# Editing a nanobody against a STAS protein

The target is the sulfate transporter/antisigma-factor antagonist STAS from Planctomycetaceae.

Target sequence: MIQTSYETEVEADTIVVGFREISRFYCDGLGQELQAELEREEFARCKHILVDCEQLHYANSQFVEVLLRLSRLCEEKEGRFALCCLQDFLQQVFQVTRLESRWPVYASRDAALTELNGS

Starting nanobody, numbered sequentially along the chain: QVQLQESGGGLVQAGGSLRLSCAASGTTLSDYGNGWYRQAPGKEREFVATIITSELINYADSVKGRFTISRDNAKNTVYLQMNSLKPEDTAVYYCAVIGFTPSKPFYWGQGTQVTVSS

Structure prediction before any mutation:
């Protein structure tokens, strides 16, 4: 059985993307696959995307490219893009690269969804 | 084995320019975030600039408009162009590879000295 790299859920007007097992050895093509998945009709009514980072243990520039692609998809729908639940490692990466100034990062999924869906 | 080698530092008059280079071996820089940090005597190391992709570049407020980070993927080299240098820019400048693993989120170069005289 082929194990998927990510899970998707719909919460009101937000698509929540959670990554199952991100290896430091692959992110190639993931952005293209995920973008195609999120452009399907079943997600057409959702404007916002939340990346739930609770299971993310690794990051590189290819993963950040995935985030950039998702943020652009939100812009096309006039929606918002955010992250939540950064592990300590990713918090350090976001701080030292100043990525937290580009995309909102919430401490919890509930906090993120309240903000994304309540506006 | 990852190795980072900075070059291009030196002594320069205030208002002058320098271009720092960081050549990498044992890794592909474009797979990671890259950055420049600096440490003046008696101070903590501070953020200067990062490049993650050509569209995700960040600068410290103190250097915006004066410094430019760039990357040449063919040469596996990241650069810092420093213009309008001030005495307060005097520091050891370190290049970094960011996002390697949770136990080693950074690889640092040895540093290159930049001294700006008034």
């Amino acid at each position: 059985m082929i194990q998927t790299s990510y899970e998707t859920e719909v919460e009101a007007d937000t698509i929540v993307v959670g990554f199952r097992e991100i290896s430091r050895f692959y992110c190639d093509g993931l952005g293209q696959e995920l973008q195609a998945e999120l452009e399907r009709e079943e997600f057409a009514r959702c404007k916002h995307i939340l990346v739930d980072c609770e299971q993310l243990h690794y990051a590189n520039s290819q993963f950040v490219e995935v985030l950039l692609r998702l943020s652009r998809l939100c812009e096309e729908k006039e929606g918002r893009f955010a992250l939540c639940c950064l592990q300590d490692f990713l918090q350090q990466v976001f701080q030292v690269t100043r990525l937290e100034s580009r995309w909102p990062v919430y401490a919890s999924r509930d906090a993120a969804l309240t903000e994304l869906n309540g506006s | 084995q990852v190795q980072l080698q900075e070059s291009g530092g030196g002594l320069v008059q205030a208002g002058g320019s320098l271009r720092l280079s960081c050549a990498a071996s044992g890794t592909t820089l474009s797979d990671y975030g890259n950055g420049w940090y600096r440490q003046a005597p008696g101070k903590e190391r501070e953020f200067v600039a990062t490049i993650i992709t050509s569209e995700l570049i960040n600068y410290a407020d103190s250097v915006k408009g004066r410094f430019t980070i760039s990357r040449d993927n063919a040469k596996n080299t990241v650069y810092l162009q420093m213009n309008s240098l001030k005495p307060e820019d005097t520091a050891v400048y370190y290049c970094a590879v960011i996002g390697f693993t949770p136990s080693k989120p950074f690889y640092w170069g040895q540093g290159t000295q930049v001294t700006v005289s008034s």

All structures and outcomes here are computed predictions, not measurements.

## Design 1: Leu56Glu + Phe100Tyr

The starting nanobody is the first reference. Its CDR2 residue Leu56 rests against target Leu99, Arg102 and Trp103, while Phe100 in CDR3 grazes target Tyr58 and Phe89. Are these edits likely to strengthen binding?

Result: No, they probably weaken it greatly. No reliable binding pose emerges. Glutamate might complement target Arg102, but burying its charge beside leucine and tryptophan could be costly.

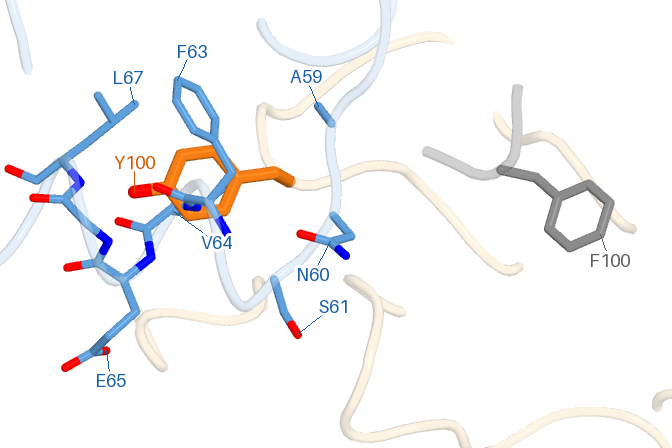
Phe100Tyr overlaid on the reference pose near target Ala59, Asn60 and Val64, with the old side chain gray, the new one orange and target residues blue. The close-ups each come from a single predicted structure, whose polar contacts are dashed; the text follows the consensus of the predictions, so the two can differ.

## Design 2: Thr50Met + Leu56Asp + Gly99Ser

Binder Thr50 in CDR2 contacts target Thr97 and hydrogen-bonds to its backbone. Leu56 meets target Leu99, Arg102 and Trp103, and Gly99 in CDR3 skims target Tyr58, Ala59, Phe89 and Val93. Could these edits boost predicted binding?

Result: No, they likely reduce it. The binder's placement becomes uncertain. Methionine lacks threonine's hydroxyl and aspartate brings charge to a largely nonpolar patch, so either may contribute.

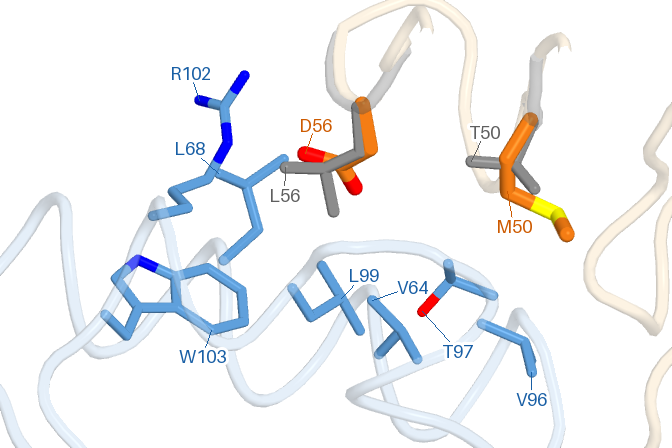
Leu56Asp and Thr50Met overlaid on the reference pose near target Thr97, Leu99 and Arg102.

## Design 3: Ile52Thr + Gly99Leu + Pro105Leu

Binder Ile52 in CDR2 nestles against target Val64, Thr97 and Leu99. In CDR3, Gly99 makes only glancing contacts and Pro105 leans on target Phe89. Would this design be preferred over the reference?

Result: No, the reference is predicted to bind better. The new contacts cannot be trusted. A smaller, polar threonine may cover the hydrophobic patch poorly, though the three effects cannot be separated.

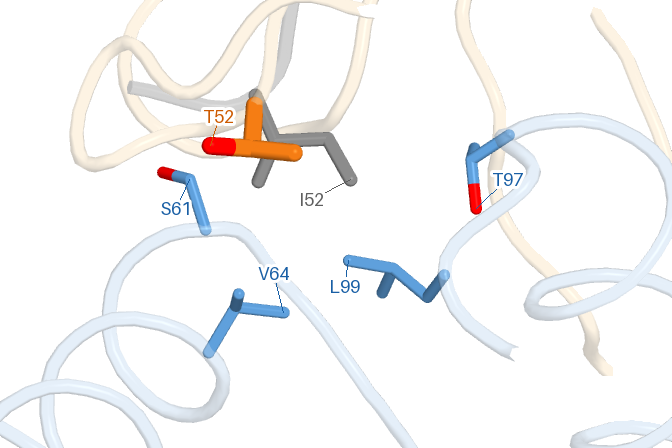
Ile52Thr overlaid on the reference pose near target Val64, Thr97 and Leu99.

## Design 4: Leu56Glu + Ile57Thr + Asn58Ile

Along CDR2, Leu56 lies against target Leu99, Arg102 and Trp103, and Ile57 brushes that arginine. Binder Asn58 contacts target Arg98 and hydrogen-bonds to the target's Thr97 backbone. Does this design gain or lose predicted affinity?

Result: It loses a great deal, with no dependable pose. An acid at position 56 again accompanies a loss, and isoleucine cannot supply asparagine's side-chain hydrogen bonding.

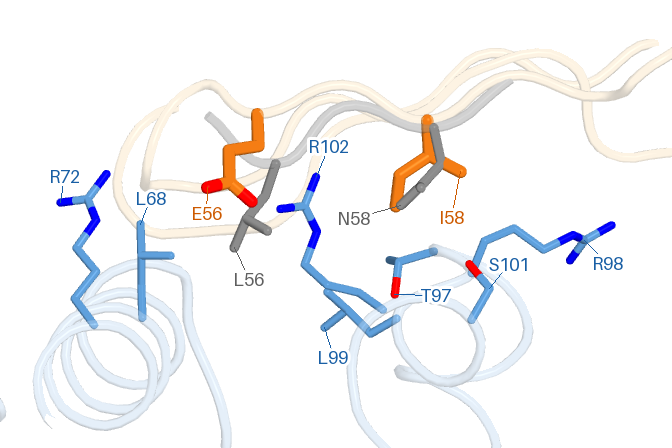
Leu56Glu and Asn58Ile overlaid on the reference pose near target Thr97, Arg98 and Arg102.

## Design 5: Asp31Leu + Glu55Val + Pro102Tyr

Asp31 in CDR1 hydrogen-bonds through its backbone to target Ser61. Glu55 in CDR2 forms a salt bridge with target Arg72 and also contacts target Leu68 and Arg102. Pro102 in CDR3 sits on target Phe89. Do these edits make a weaker binder in the prediction?

Result: Yes, weaker, and the pose is unsettled. Valine cannot pair with target Arg72, which is one plausible cause.

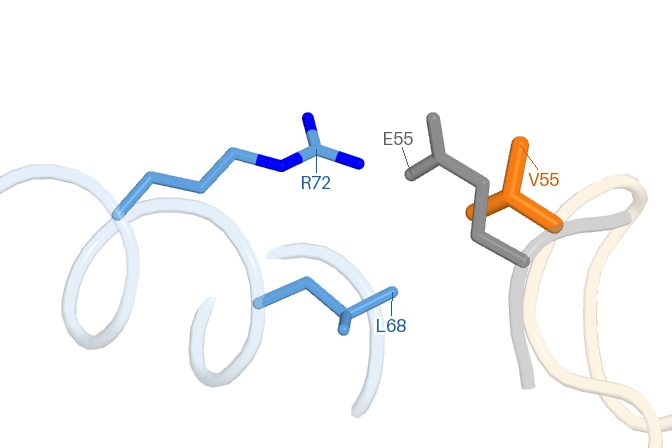
Glu55Val beside target Leu68 and Arg72.

## Design 6: Asp31Leu + Ile52His

The backbone of binder Asp31 bonds to target Ser61, and Ile52 covers target Val64, Thr97 and Leu99. Is this pair likely to strengthen binding?

Result: No, it probably weakens it sharply. No convincing complex forms. Histidine's flat, polar ring may fit badly where isoleucine sits, although Asp31Leu could share the blame.

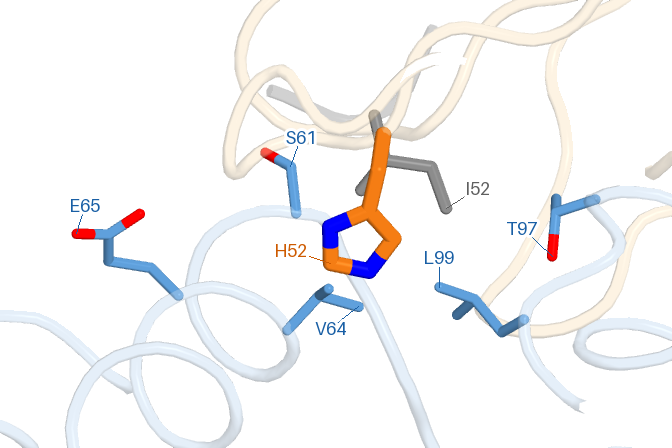
Ile52His overlaid on the reference pose near target Val64, Thr97 and Leu99.

## Design 7: Thr53Arg + Glu55Ser

In CDR2, Thr53 lightly touches target Glu65 and Leu68, while Glu55 pairs with target Arg72. Could these edits boost predicted binding?

Result: No, they likely reduce it severely. The pose is too uncertain to show whether the new arginine reaches target Glu65. Giving up the salt bridge while adding positive charge near target Arg72 may be the problem.

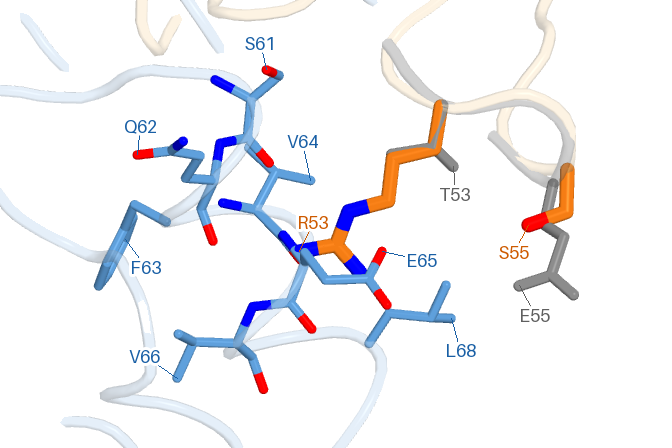
Thr53Arg and Glu55Ser overlaid on the reference pose near target Val64, Glu65 and Leu68.

## Design 8: Gly33Ala + Ile57Leu + Gly99Leu

Gly33 in CDR1 has no steady partner. Binder Ile57 grazes target Arg102, and Gly99 skims target Tyr58, Ala59, Phe89 and Val93. Would this design be preferred over the reference?

Result: Yes, it is predicted to bind better, and all three edits enter the reference. Ala33 just reaches target Thr97, binder Leu99 brushes target Val93, and Leu57 makes no lasting contact. The benefit may be indirect: binder Phe100 now settles against target Ala59 and Leu90, though Leu56 leaves target Trp103. Replacing flexible glycines could help hold the loops in shape.

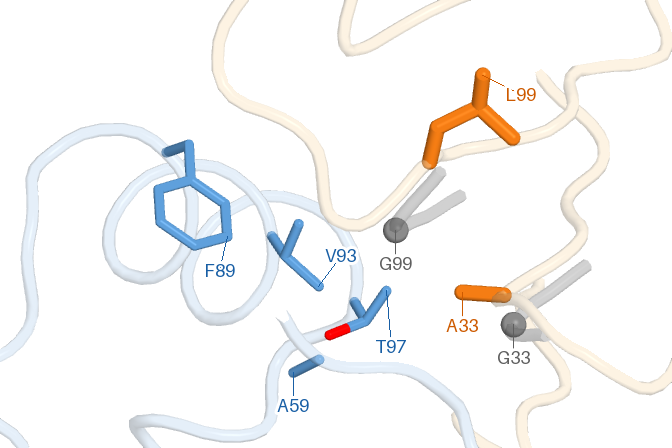
Gly99Leu and Gly33Ala with target Ala59, Phe89, Val93 and Thr97.

## Design 9: Thr50Ser + Ile52Leu + Leu56Trp

Binder Thr50 bonds to the target's Thr97 backbone. Ile52 now contacts target Ser61, Val64, Thr97 and Leu99, and Leu56 meets target Val64, Leu68, Leu99 and Arg102. Does this design gain or lose predicted affinity?

Result: It loses heavily, and its placement is unreliable. Reshaping three neighboring side chains at once may spoil their joint fit, which does not rule out any one edit.

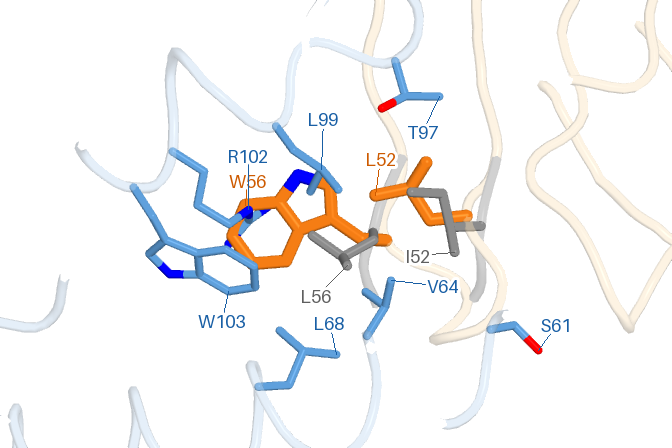
Leu56Trp and Ile52Leu overlaid on the reference pose near target Val64, Leu68 and Leu99.

## Design 10: Asn58Asp + Leu99Asp + Phe100Leu

Binder Asn58 engages target Thr97 and Arg98, and binder Leu99 brushes target Val93. Phe100 spreads across target Ala59, Asn60, Val64, Leu90 and Val93. Do these edits weaken predicted binding?

Result: Yes, greatly, leaving no credible pose. Leucine may not fill the ring's space, and aspartate at binder position 99 would face a nonpolar surface.

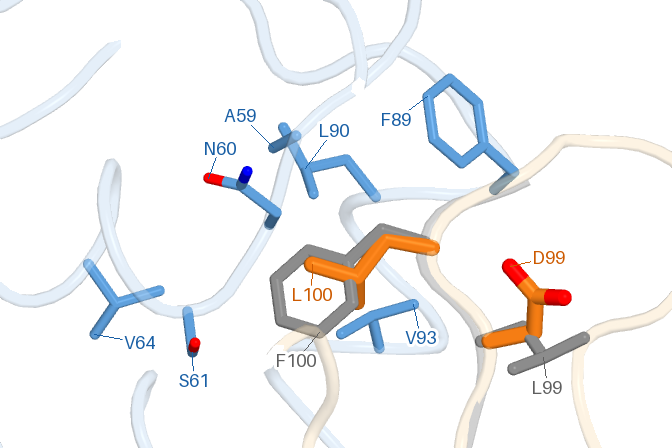
Phe100Leu and Leu99Asp with target Ala59, Val64, Leu90 and Val93.

## Design 11: Ser30Arg + Ile52Thr + Phe100Ser

Ser30 in CDR1 bonds through its backbone to target Ser61. Binder Ile52 and Phe100 cover adjoining patches that share target Val64. Are these edits likely to strengthen binding?

Result: No, they probably weaken it drastically. The contacts are unresolved, but two small hydroxyl-bearing side chains would presumably bury much less hydrophobic surface.

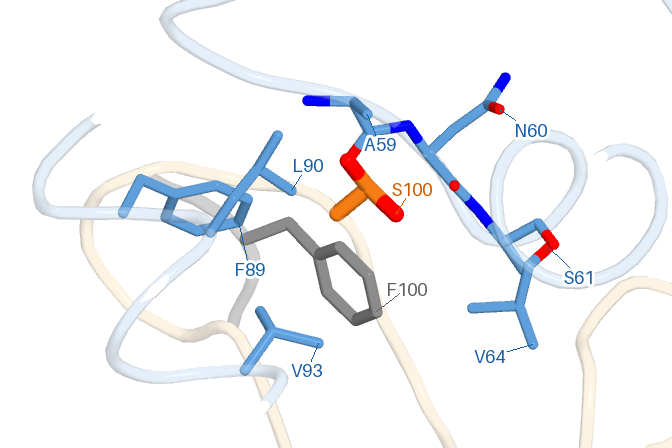
Phe100Ser with target Ala59, Val64, Leu90 and Val93.

## Design 12: Leu99Asp + Phe100Asp

Binder Leu99 grazes target Val93, while Phe100 lies among target Ala59, Asn60, Val64, Leu90 and Val93. Could two aspartates boost predicted binding?

Result: No, they likely reduce it greatly, and no clear pose remains. With only these CDR3 positions changed, the loss suggests that this part of the target favors nonpolar bulk over short, charged groups that must shed water to bind.

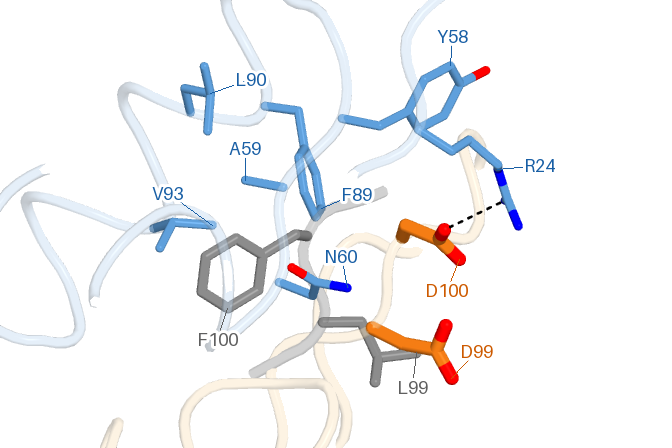
Phe100Asp and Leu99Asp with target Ala59, Phe89, Leu90 and Val93.

## Design 13: Asp31His + Ala33His + Pro105Tyr

Binder Asp31 shares a backbone hydrogen bond with target Ser61. Ala33 just reaches target Thr97, and Pro105 now skims target Gln92. Would this design be preferred over the reference?

Result: No, the reference is predicted to bind far better. Without a trustworthy pose, contacts cannot explain why. Histidine may be too bulky for position 33.

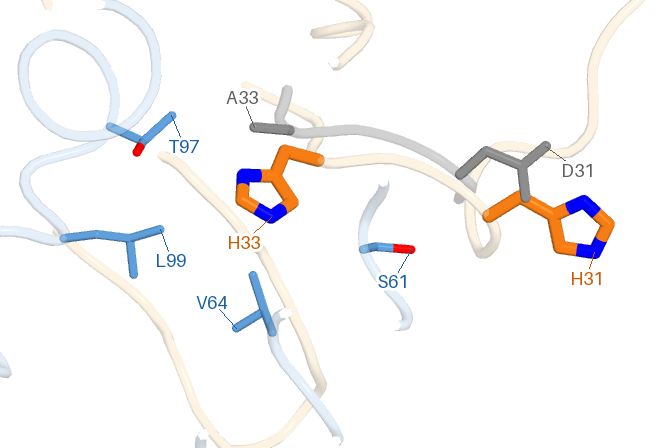
Ala33His and Asp31His with target Ser61, Val64, Thr97 and Leu99.

## Design 14: Ala33Val + Leu56Ile + Phe100Gly

Binder Ala33 brushes target Thr97, Leu56 meets target Val64, Leu68, Leu99 and Arg102, and Phe100 bridges target Ala59 and Val93. Does this design gain or lose predicted affinity?

Result: It loses a great deal. Val33 presses on target Thr97, but Ile56 retains only target Leu68 and Arg102, and Gly100 has no steady contact. Binder Leu99 and Pro105 take up contact with target Phe89 as Pro102 loses it, and Thr50 loses its hydrogen bond. The new packing apparently cannot offset these losses, of which the missing ring may matter most.

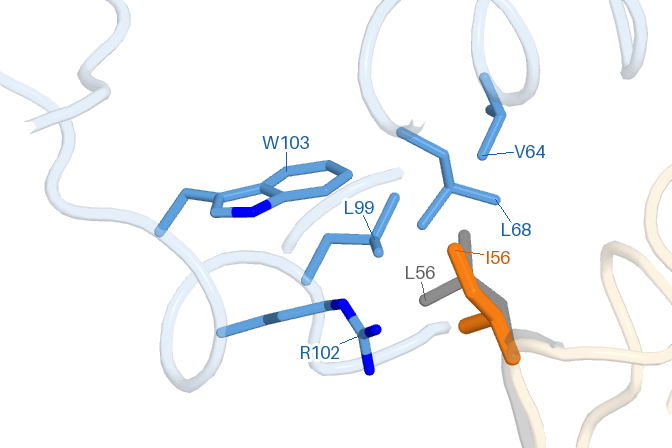
Leu56Ile with target Val64, Leu68, Leu99 and Arg102.

## Design 15: Tyr32Asn + Pro105Leu

Tyr32 in CDR1 lightly touches target Ala59 and Ser61, and binder Pro105 skims target Gln92. Do these edits make a weaker binder in the prediction?

Result: No, a stronger one, and both join the reference. Leu105 lies against target Gln92, Val93 and Val96, while Asn32 only grazes target Ser61. Binder Phe100 trades contact with target Leu90 for Ser61. Leucine plausibly helps by covering a largely nonpolar helix face, though its effect is not isolated. Its presence in Design 3 shows that a losing combination need not disqualify an edit.

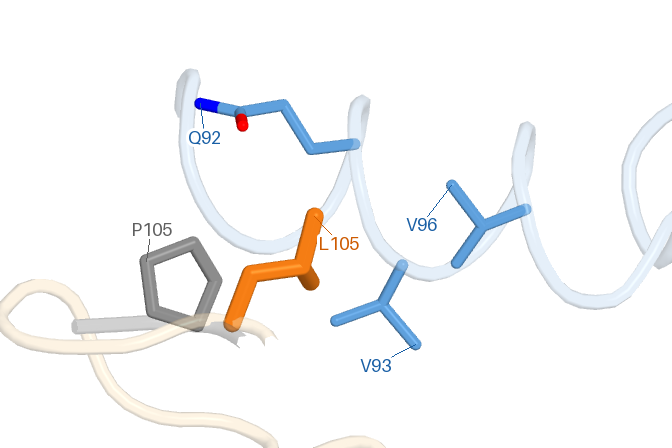
Pro105Leu with target Gln92, Val93 and Val96.

## Design 16: Asp31His + Leu56Trp + Thr101Val

Binder Asp31 bonds backbone to backbone with target Ser61. Leu56 contacts target Val64, Leu68 and Arg102, and Thr101 in CDR3 brushes target Phe89. Are these edits likely to strengthen binding?

Result: Yes, likely, and this becomes the reference. Trp56 rests on target Leu68, Leu99 and Arg102 and hydrogen-bonds to the target's Thr97 backbone. Val101 meets target Tyr58, and His31 preserves the backbone bond.

These gains appear to outweigh the loss of hydrogen bonds from binder Tyr37 and Thr50, and of Glu55's contact with target Leu68. Tryptophan offers both a broad face and a hydrogen-bond donor. Here, unlike in Design 9, its neighbors Thr50 and Ile52 are intact, which may let it fit.

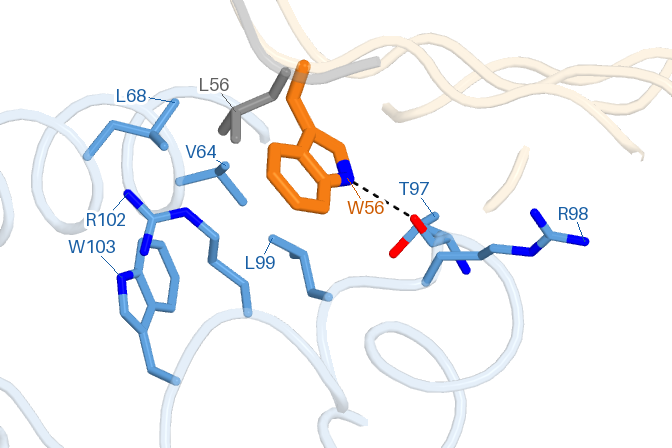
Leu56Trp with target Leu68, Thr97, Leu99 and Arg102.

## Design 17: Ile52Val + Leu99Tyr

Binder Ile52 covers target Ser61, Val64, Thr97 and Leu99, while the binder's own Leu99 grazes target Val93. Could these edits boost predicted binding?

Result: No, binding likely stays level, so the reference is kept. Val52 retains target Val64 and Thr97, and Tyr99 merely brushes target Val93. Binder Thr50, Trp56 and Ile98 lose some packing, but Thr53 gains target Val64 and Asn58 bonds to the target's Thr97 backbone. These shifts may cancel, with valine preserving isoleucine's branched, nonpolar character.

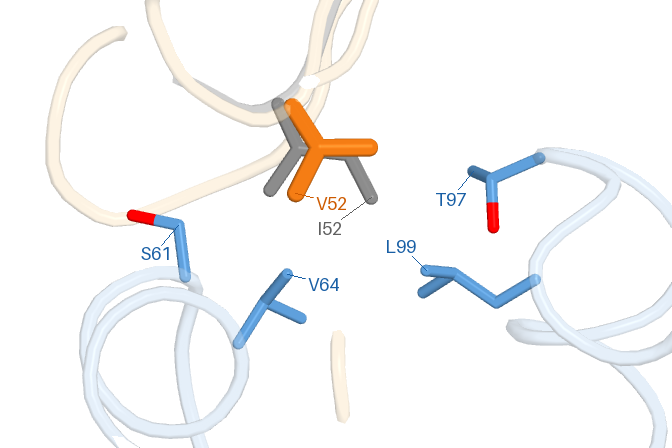
Ile52Val with target Ser61, Val64, Thr97 and Leu99.

## Design 18: Ile52Tyr + Phe100Asn + Phe106Asn

Binder Ile52 sits between target Val64 and Thr97, and Phe106 in CDR3 leans on target Val96. Phe100 shares a backbone hydrogen bond with target Ala59 and contacts target Ala59, Asn60, Ser61, Val64 and Val93. Would this design be preferred over the reference?

Result: No, the reference is expected to bind far better. The pose is doubtful. Two polar amides probably sacrifice hydrophobic coverage, while tyrosine may crowd position 52.

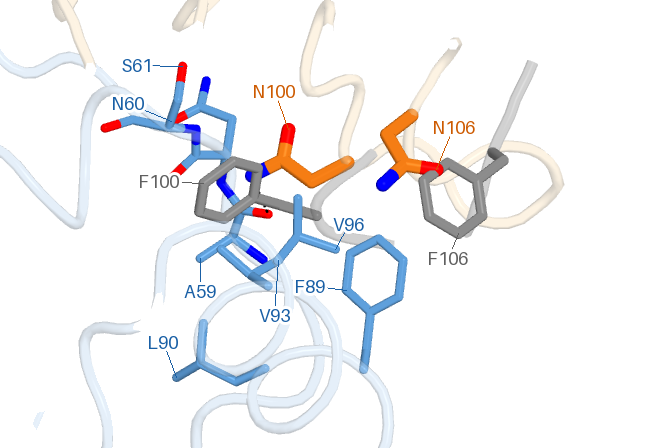
Phe100Asn and Phe106Asn with target Ala59, Val93 and Val96.

## Design 19: Asn32Tyr + Thr53Val + Phe100Arg

Binder Asn32 grazes target Ser61, Thr53 rests on target Glu65, and Phe100 reaches from the target's Ala59 loop to its Val93. Does this design gain or lose predicted affinity?

Result: It loses heavily. Arg100 finds no steady partner, and binder Thr50 and Ile98 lose packing. Tyr32 brushes target Tyr26 and Ser61, Val53 meets target Ser61 and Glu65, and binder Leu99 moves against target Ala59 and Asn60. These contacts seem unable to make up for exchanging a nonpolar ring for a charge.

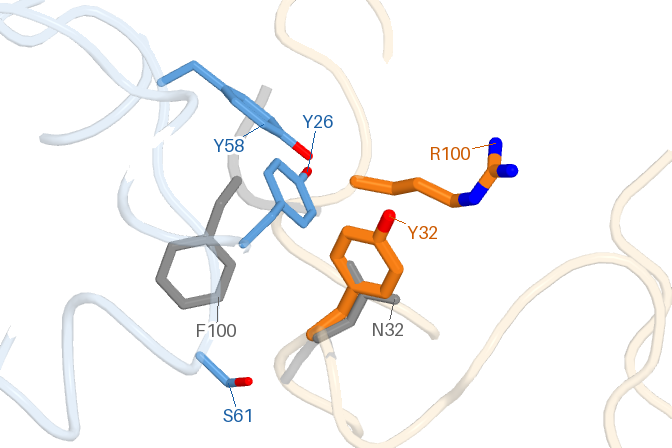
Phe100Arg and Asn32Tyr near target Tyr26, Tyr58 and Ser61, with the reference binder overlaid on the new pose.

## What this target wants from a binder

Design 16 is the overall best, predicted to bind far better than the start. It carries Asp31His + Tyr32Asn + Gly33Ala + Leu56Trp + Ile57Leu + Gly99Leu + Thr101Val + Pro105Leu.

Final sequence: QVQLQESGGGLVQAGGSLRLSCAASGTTLSHNANGWYRQAPGKEREFVATIITSEWLNYADSVKGRFTISRDNAKNTVYLQMNSLKPEDTAVYYCAVILFVPSKLFYWGQGTQVTVSS

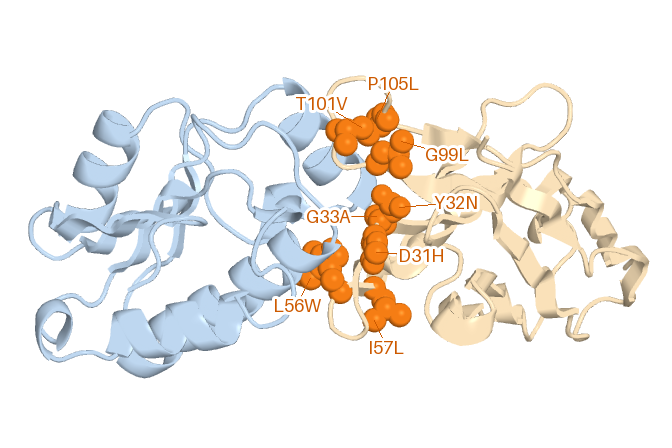
The final complex, with the target pale blue, the binder pale orange and side chains that differ from the start as orange spheres.

The predictions favor a hydrophobic CDR3 built around Phe100, which links the target's Ala59 loop to its Val64 and Val93. Binder Ile98, Leu105 and Phe106 cover the helix bearing target Val93 and Val96, while Val101 and Pro102 meet target Tyr58 and Phe89.

In CDR2, they favor isoleucine or valine at 52 and a large hydrophobic residue at 56, with tryptophan in the best design. They also favor keeping Thr50 against target Thr97, Asn58 against target Arg98, and acidic Glu55 opposite target Arg72. CDR1 holds target Ser61 through backbone atoms at 30 and 31, allowing some side-chain freedom at 31.

The predictions disfavor replacing binder Phe100 or Glu55, placing acids at binder positions 56 or 99, and putting polar or aromatic residues at 52. Because every design combines edits, these preferences are inferred from recurring patterns, and each may depend on its neighbors.